Researcher: The target is a winged helix-turn-helix domain-containing protein from Helicobacter pylori: MTKVDAIKKVMEDNKGIVSWTILYNQIEKYYPSIRAPKEWEAGLRGVLYREIRNHKNFKKVGLSLYALLDYQKKS

The starting antibody Fv, with its heavy chain (HC) and light chain (LC) each numbered sequentially, is: VH: QVQLKESGPGLVAPSQSLSITCTVSGFSLTDYDVNWVRQPPGKGLEWLGMIDVFGETDYNSALKSRLSISKDNSKSQVFLKMNSLHTDDTARYYCARSDGTGMDYWGQGTTLTVSS VL: DIQMTQSPASLSASVGETVTITCRASGNINGDLAWYQQKQGKSPQLLVYYTNRLQDGVPSRFSGSGSGTQYSLKINSLQPEDFGSYYCQHNFGSPYTFGGGTKLEIK

In silico complex, binder last:
């Protein structure tokens, strides 16, 4: 499972939207070795930010709020 | 070494505008958000606003009409502007970086006094 | 906007005592809460993030707990360097807000 896939799974568990705090706390469920690198949090931010800048997989929906591309703010 | 340093005018007259610059080092503004927080003398912390890694901003709802935050990533600088100053704006003003979980590094703050 | 209600506003305690400071959020913040310490004349310092995770270099006598709208910071066996002001802050989407603060004074 890639880091991108794990982020998707965490977003799916949280109605398609996450904060960084939610991601840092829940991603180990889908990526058990995520904390092995010393600067793992910065690495995870880099993955998410790169996807968003390239308009892939994720989008920004607010300050420090990130979502699946198909996330819709309704109902 | 991560550092933030605020630089501002110190003393400003009422109705004028404030401009404070936060100069950062040891990290990139494309990797961390920056928050602005103030503290009136003898009082608590008040969040003013932030600018994220993508350059988008949000503000304290009570102050939003008077605040503007911008940045220059290449100069490692973040800017706070506040219009229509009044004496209640007298405070120490901080910038602080965040990765979305909390403000882990703070500047020393700069004091603004609003007085005629 | 979510408001943070922090109590007590001030607290006197002796070295070696255990104290607890509480914060209540006006809505569910899903554990997304940080605690800051501010010593007199200094900038605030992050102690705890995401309810119970200690920032690097923070002594283990500090601990955070809570869920939903109710959160606490506990300081076991107070040391002289622990006296100062403490603030909670939610990180559950902007706008962010701080609690009103707790001044911890030596008895």
């Amino acid at each position: 499972m890639t880091k991108v896939d794990a982020i998707k799974k965490v977003m799916e568990d949280n109605k398609g939207i996450v904060s960084w705090t939610i991601l840092y706390n829940q991603i180990e469920k889908y990526y058990p070795s995520i904390r092995a690198p010393k600067e793992w949090e910065a690495g995870l931010r880099g993955v998410l930010y790169r996807e968003i800048r390239n308009h892939k997989n994720f989008k920004k929906v607010g300050l420090s709020l990130y979502a699946l591309l198909d996330y819709q703010k309704k109902s | 070494q991560v550092q933030l340093k605020e630089s501002g005018p110190g003393l400003v007259a009422p109705s004028q505008s404030l401009s404070i610059t936060c100069t950062v080092s040891g990290f990139s503004l494309t990797d961390y958000d920056v928050n602005w927080v103030r503290q009136p003398p003898g009082k608590g912390l008040e969040w003013l606003g932030m600018i994220d890694v993508f350059g988008e901003t949000d503000y304290n709802s009570a102050l939003k009409s008077r605040l503007s935050i911008s940045k220059d990533n290449s100069k490692s600088q973040v800017f706070l502007k506040m219009n229509s100053l009044h004496t209640d704006d007298t405070a120490r003003y901080y910038c602080a970086r965040s990765d979305g979980t909390g403000m882990d590094y703070w500047g020393q703050g700069t004091t603004l006094t609003v007085s005629s | 906007d979510i408001q943070m209600t922090q109590s007590p506003a001030s607290l006197s305690a002796s070295v070696g005592e255990t104290v607890t400071i509480t914060c209540r959020a006006s809505g569910n913040i899903n554990g997304d809460l940080a605690w800051y310490q501010q010593k007199q004349g200094k900038s605030p310092q992050l102690l705890v993030y995401y309810t119970n995770r200690l920032q690097d270099g923070v002594p283990s006598r500090f601990s955070g707990s809570g869920s939903g709208t109710q959160y606490s910071l506990k300081i076991n066996s107070l040391q002289p360097e622990d006296f100062g002001s403490y603030y909670c802050q939610h990180n559950f989407g902007s706008p962010y807000t701080f609690g009103g603060g707790t001044k911890l004074e030596i008895k």

Modeller: Every structure and binding outcome here is a computed prediction, not a measurement.

Researcher: The first candidate is HC G100M in CDR-H3, where the glycine backbone hydrogen-bonds to the target's T21. Good idea or bad idea for binding?

Modeller: Bad idea; predicted binding drops. The candidate has no reliable docked structure, so its contacts are unknown. Methionine may need room, or a backbone shape, that this loop cannot offer.

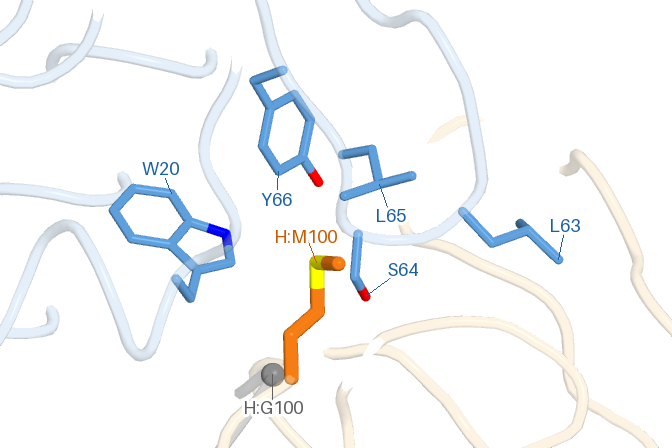
HC G100M laid onto the earlier design's pose near target W20, L63, S64 and Y66, with the old residue gray, the new one orange and target residues blue. Here and below, any dashes link polar atoms that lie close in one sampled model; the text goes by what most predictions agree on, which may be fewer bonds.

Researcher: LC Y96 in CDR-L3 hydrogen-bonds to the target's S64. How does LC Y96W affect the favourability of binding?

Modeller: It goes down in the prediction, and again the binder's placement is uncertain. Tryptophan lacks the hydroxyl, and its broad, rigid ring may fit poorly beside this target loop. The starting design stays the current lead.

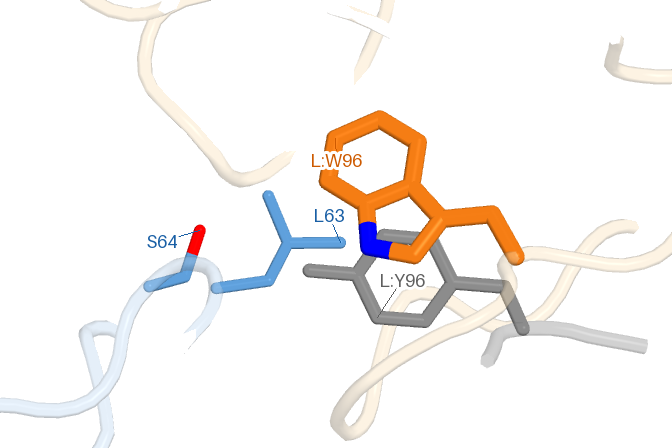
LC Y96W beside target L63 and S64.

Researcher: HC D31 in CDR-H1 only grazes the target's R45 and Y49, while LC D32 in CDR-L1 rests against its T21 and hydrogen-bonds to it. Do HC D31R and LC D32K together weaken or strengthen the grip?

Modeller: They are predicted to weaken it, leaving no trustworthy pose. Swapping acids for long, positive side chains could create repulsion on a surface carrying R45, but neither mutation can be blamed individually.

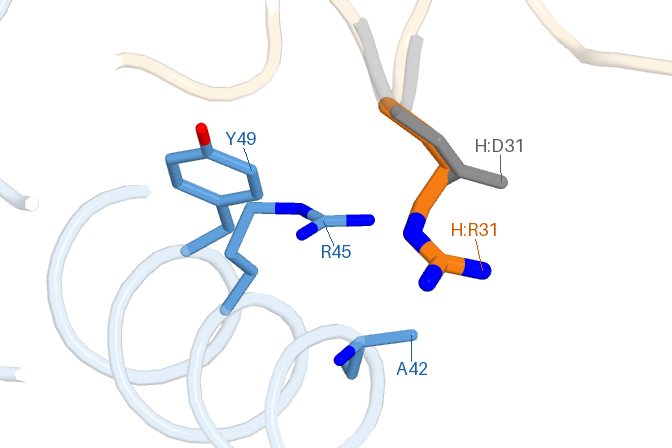
HC D31R laid onto the earlier design's pose, near target A42, R45 and Y49.

Researcher: HC D99 in CDR-H3 lies against the target's R45, forms a salt bridge with it, and hydrogen-bonds to Y24 through its backbone. Does HC D99G outperform the current lead?

Modeller: Yes, by a wide predicted margin, and it becomes the current lead. The glycine backbone hydrogen-bonds to R45, and LC Y49 gains a hydrogen bond to the target's E41, although HC E56 stops packing against K60. The salt bridge was evidently dispensable. Removing the side chain may let the loop settle more comfortably against the target.

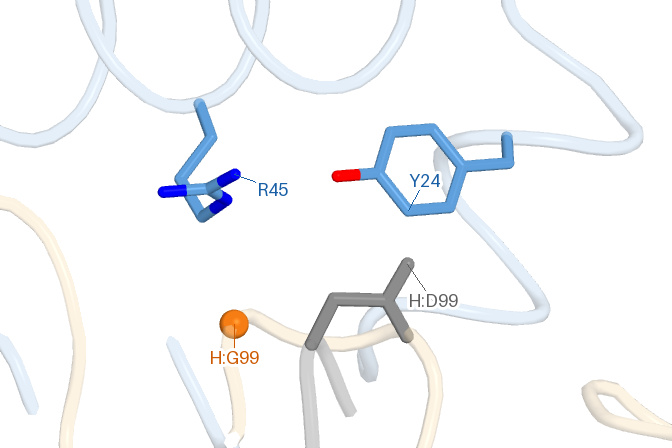
HC D99G with target Y24 and R45.

Researcher: HC D52 in CDR-H2 makes a salt bridge with the target's K60. Is HC D52Q a good idea or a bad one?

Modeller: A bad one; predicted affinity falls sharply. Glutamine hydrogen-bonds to the target's K60 and S64 and leans on L63, but it is neutral and longer. Those contacts apparently cannot replace a short acid paired with the lysine.

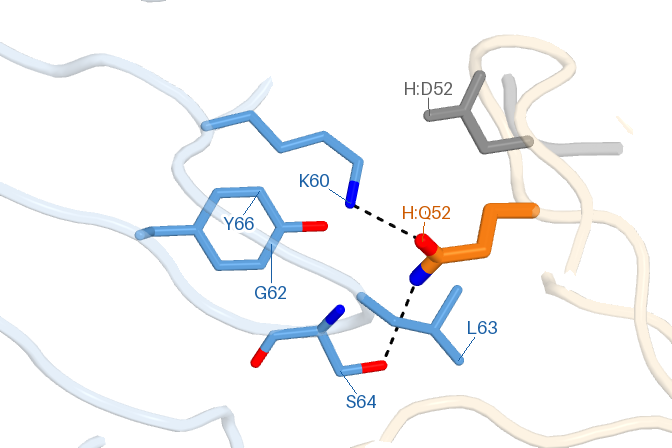
HC D52Q among target K60, L63, S64 and Y66.

Researcher: HC Y32 in CDR-H1 packs against the target's R45. What does HC Y32F do to the favourability of binding?

Modeller: It is essentially unaffected in the model. Phenylalanine only brushes R45, so the hydroxyl and the closer contact seem to add little at this stage. The current lead keeps tyrosine.

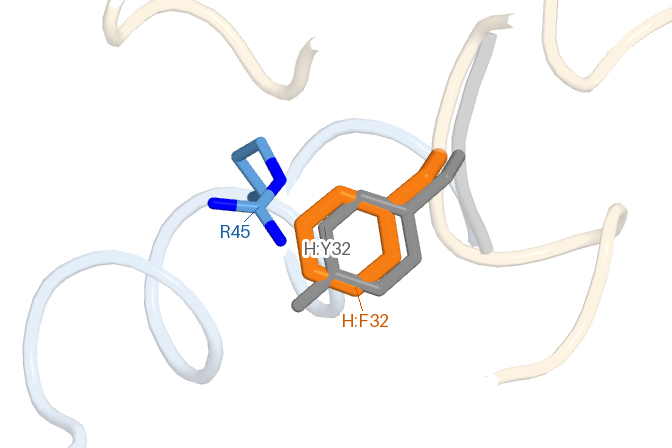
HC Y32F next to target R45.

Researcher: HC T30, also in CDR-H1, hydrogen-bonds through its backbone to the target's R53. Does HC T30D loosen or tighten the grip?

Modeller: Neither; the predicted grip is about the same, and threonine stays. Aspartate keeps the backbone bond, which needs no particular side chain, and forms no salt bridge. HC V53 gains a backbone bond to that same arginine, while LC Y49 loses its bond to the target's E41.

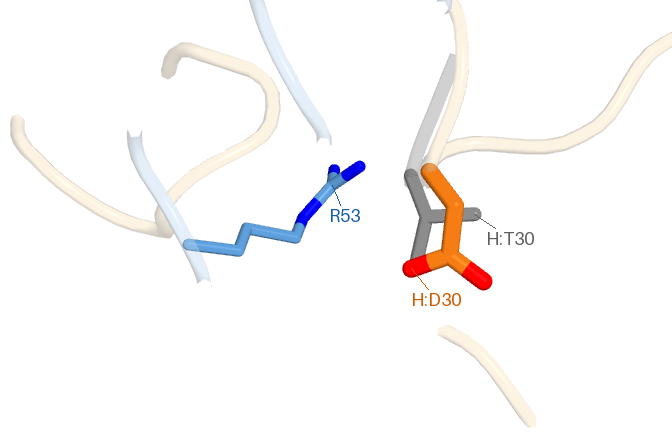
HC T30D next to target R53.

Researcher: HC F54 in CDR-H2 sits against Y49, I52 and R53 on a target helix. Does HC F54V bind better than the current lead?

Modeller: No, it is predicted to bind far worse. Valine loses that packing and merely skims the target's K60. HC T30 also lets go of the target's R53, and LC Y49 and LC R53 both lose their polar links to E41. The large ring probably anchors the binder on this largely hydrophobic patch, and valine is too short to do so.

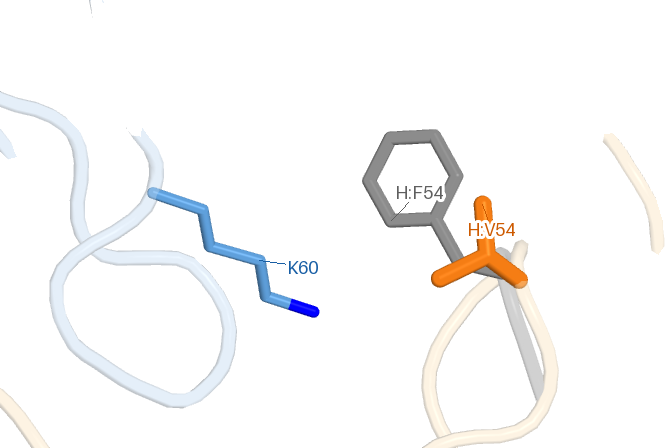
HC F54V near target K60, with the old binder laid onto the new pose.

Researcher: In the current lead, HC T101 in CDR-H3 hardly reaches the target's E41, and LC D32 hydrogen-bonds to its S19 and T21. HC T101V with LC D32S: good idea or bad?

Modeller: Good idea; predicted affinity rises, and both mutations enter the current lead. Valine packs against the target's W20 and Y24, and serine rests on T21. That comes despite losing the salt bridge from LC R53 to E41 and the hydrogen bond from LC Y96 to S64. Trading threonine's hydroxyl for a methyl plausibly suits the aromatic surface, but the credit belongs to the pair.

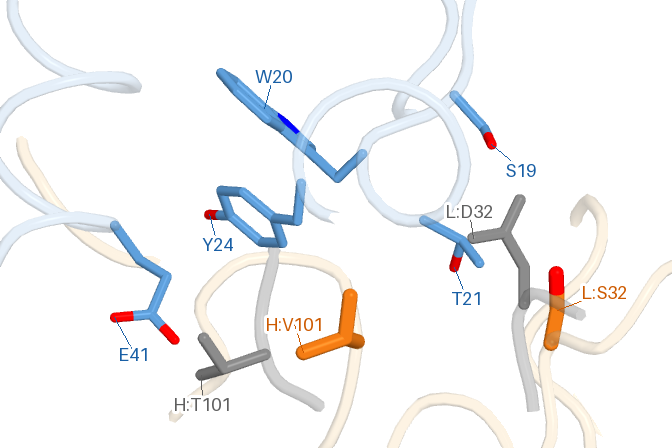
LC D32S and HC T101V with target S19, W20, T21, Y24 and E41.

Researcher: HC E56 in CDR-H2 lies along the target's K60 and forms a salt bridge with it. How does HC E56D change the favourability of binding?

Modeller: It goes up in the prediction, so this is now the current lead. Aspartate keeps the salt bridge without the packing. A shorter acid may hold the same charge pair while giving up less flexibility on binding.

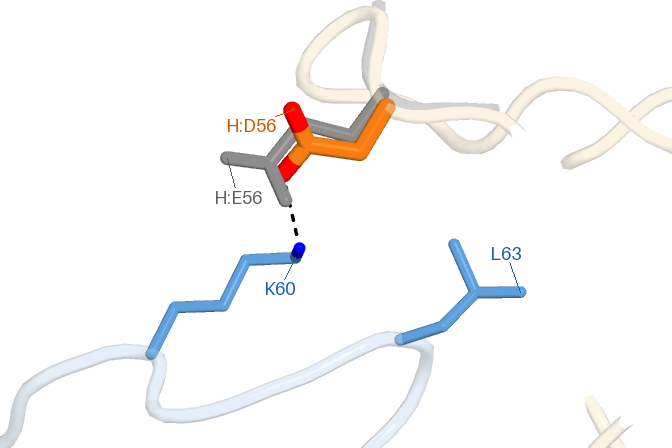
HC E56D with target K60 and L63.

Researcher: LC R53 in CDR-L2 sits close to another positive charge, the target's R35. Does LC R53K weaken or strengthen the hold?

Modeller: Neither; the modelled hold barely changes. Lysine leaves a positive charge beside R35, so any repulsion presumably remains. The current lead keeps arginine.

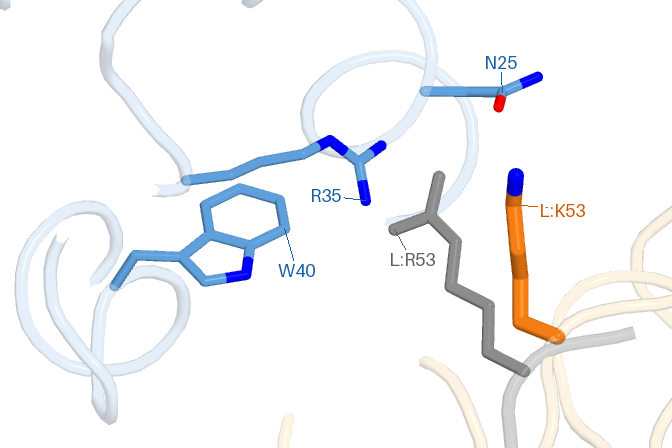
LC R53K near target N25, R35 and W40.

Researcher: HC V53 in CDR-H2 packs against the target's Y49, and LC R53 still neighbours R35. Does combining HC V53M with LC R53Y beat the current lead?

Modeller: No, predicted binding is much poorer. Methionine spreads across the target's W20, R45 and Y49, the new tyrosine scarcely meets N25, and HC F54 picks up Y66. However, HC T30 loses its bond to the target's R53, LC S32 its bond to T21, and LC Y50 its packing on Y24. The longer methionine may shift the binder, though the two mutations are not separated here.

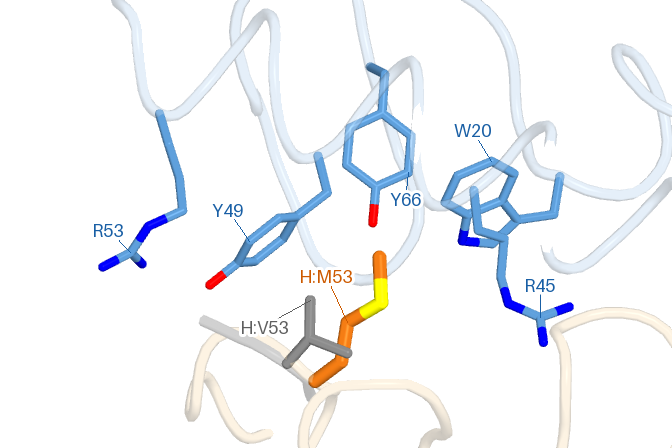
HC V53M among target W20, R45, Y49, R53 and Y66.

Researcher: LC Y96 now makes only faint contact with the target's S64. Is LC Y96R a good or bad idea?

Modeller: Neither, really. Predicted binding holds steady, and tyrosine stays. Arginine restores a hydrogen bond to S64, apparently with little net benefit. Its flexible chain may be easier to accommodate than the tryptophan tried on the starting design.

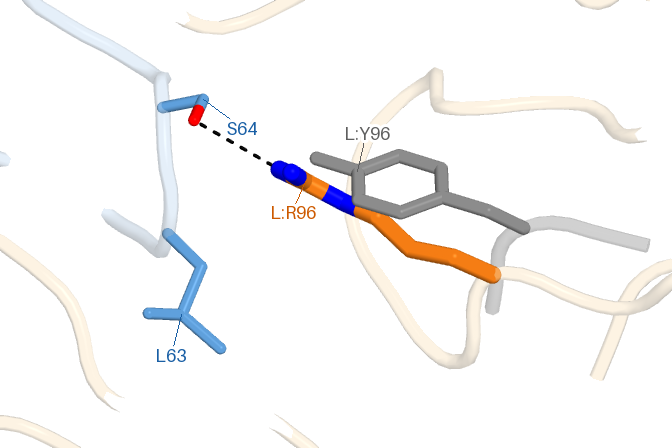
LC Y96R beside target L63 and S64.

Researcher: HC D58 in CDR-H2 rests on the target's L63, and the framework residue LC Y49 now barely reaches E41. What happens to the favourability of binding with HC D58G plus LC Y49K?

Modeller: It is predicted to rise, and both mutations join the current lead. Lysine forms a salt bridge with E41, while glycine nearly gives up L63. LC Y50 also gains packing on the target's N25 and a hydrogen bond to E41. The new charge pair could help, as could removing an acid from beside a leucine; their shares are unknown.

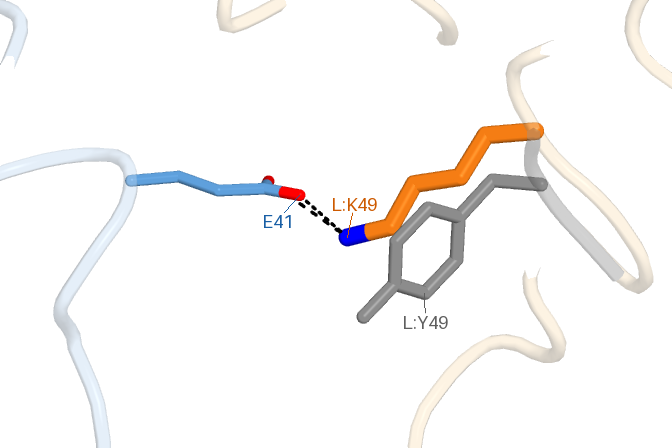
LC Y49K with target E41.

Researcher: HC G99 currently hydrogen-bonds through its backbone to the target's Y24. Does HC G99L weaken or strengthen the grip?

Modeller: It weakens the predicted grip greatly, so glycine stays. Leucine makes backbone bonds to Y24 and R45, and HC D33 gains a salt bridge with R45. Yet HC Y32 loses its hydrogen bond and packing with that arginine, and LC Y50 comes off T21. Since both aspartate and leucine fare far worse than glycine, a side chain here probably crowds the site or restricts the loop.

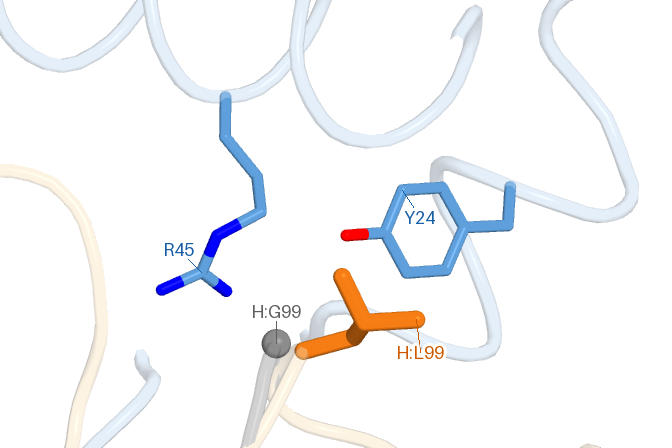
HC G99L with target Y24 and R45.

Researcher: HC V53 still rests against the target's Y49. Does HC V53L on its own outperform the current lead?

Modeller: No, it falls far short in the prediction. Leucine still packs on Y49, and new contacts join HC T30 to Y49, HC F54 to Y66, and LC D56 to K38 by a salt bridge. But HC T30 loses its backbone bond to the target's R53, and LC Y50 leaves T21. The changes at HC T30 and HC F54 echo the methionine candidate, suggesting that extra length here displaces the binder.

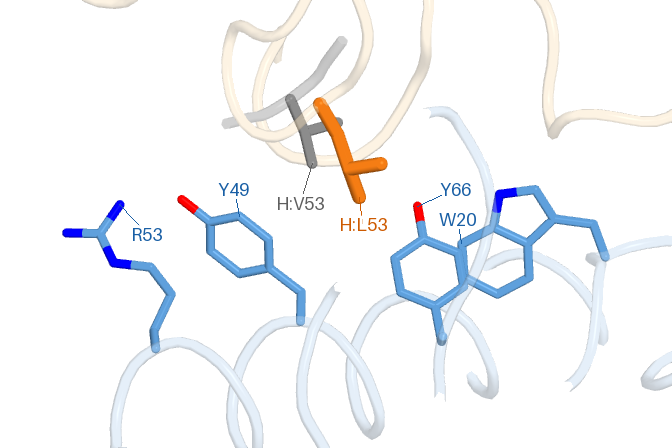
HC V53L among target W20, Y49, R53 and Y66.

Researcher: With HC V53 on the target's Y49 and LC S32 hydrogen-bonded to its T21, is HC V53P plus LC S32G a good idea or a bad one?

Modeller: Neither; predicted binding stays level, and the current lead stands. Proline keeps the Y49 packing and adds a backbone bond to the target's R53. Glycine has little contact with T21, and LC Y50 loses its packing there. Compact proline seems to fit where longer residues do not, although a gain from one mutation could mask a loss from the other.

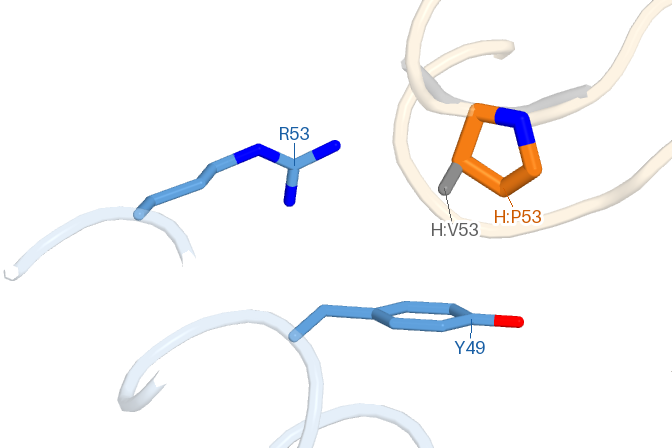
HC V53P with target Y49 and R53.

Researcher: Which design comes out best overall?

Modeller: The one carrying HC E56D, D58G, D99G and T101V with LC D32S and Y49K. It is predicted to bind far better than the start, with a confidently modelled interface. Its sequence is: VH: QVQLKESGPGLVAPSQSLSITCTVSGFSLTDYDVNWVRQPPGKGLEWLGMIDVFGDTGYNSALKSRLSISKDNSKSQVFLKMNSLHTDDTARYYCARSGGVGMDYWGQGTTLTVSS VL: DIQMTQSPASLSASVGETVTITCRASGNINGSLAWYQQKQGKSPQLLVKYTNRLQDGVPSRFSGSGSGTQYSLKINSLQPEDFGSYYCQHNFGSPYTFGGGTKLEIK

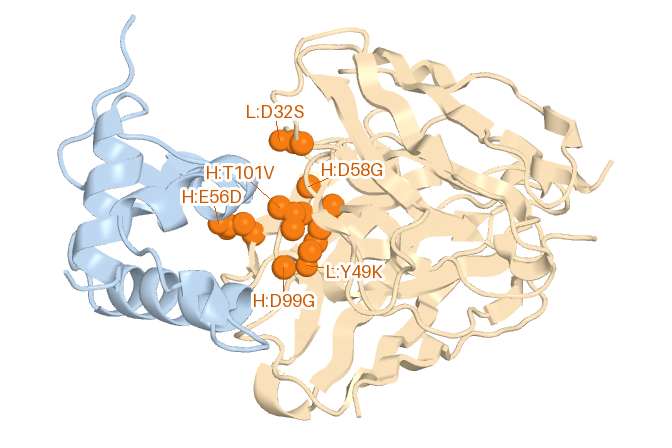
The whole final complex, with the target pale blue, the binder pale orange and side chains that differ from the start as orange spheres.

Researcher: What does this target want from a binder?

Modeller: The predictions favor a large aromatic at HC 54 against the target's Y49 and I52, with a compact residue at HC 53 beside it. They favor short acids at HC 52 and HC 56 for the target's K60, and glycine at HC 99 near Y24 and R45. Glycine is also the safer choice at HC 100.

On the evidence of paired mutations, they favor a small hydrophobe at HC 101 for W20 and Y24, a small residue at LC 32 by T21, and lysine at LC 49 for E41 together with glycine at HC 58. HC 30, HC 32 and LC 53 tolerate the single substitutions tried.

They argue against lengthening HC 53, shrinking HC 54, neutralising HC 52, adding bulk at HC 99 or HC 100, placing tryptophan at LC 96, or making HC 31 and LC 32 both positive. Extra contacts alone are a poor guide, since several candidates gain them while their predicted binding falls.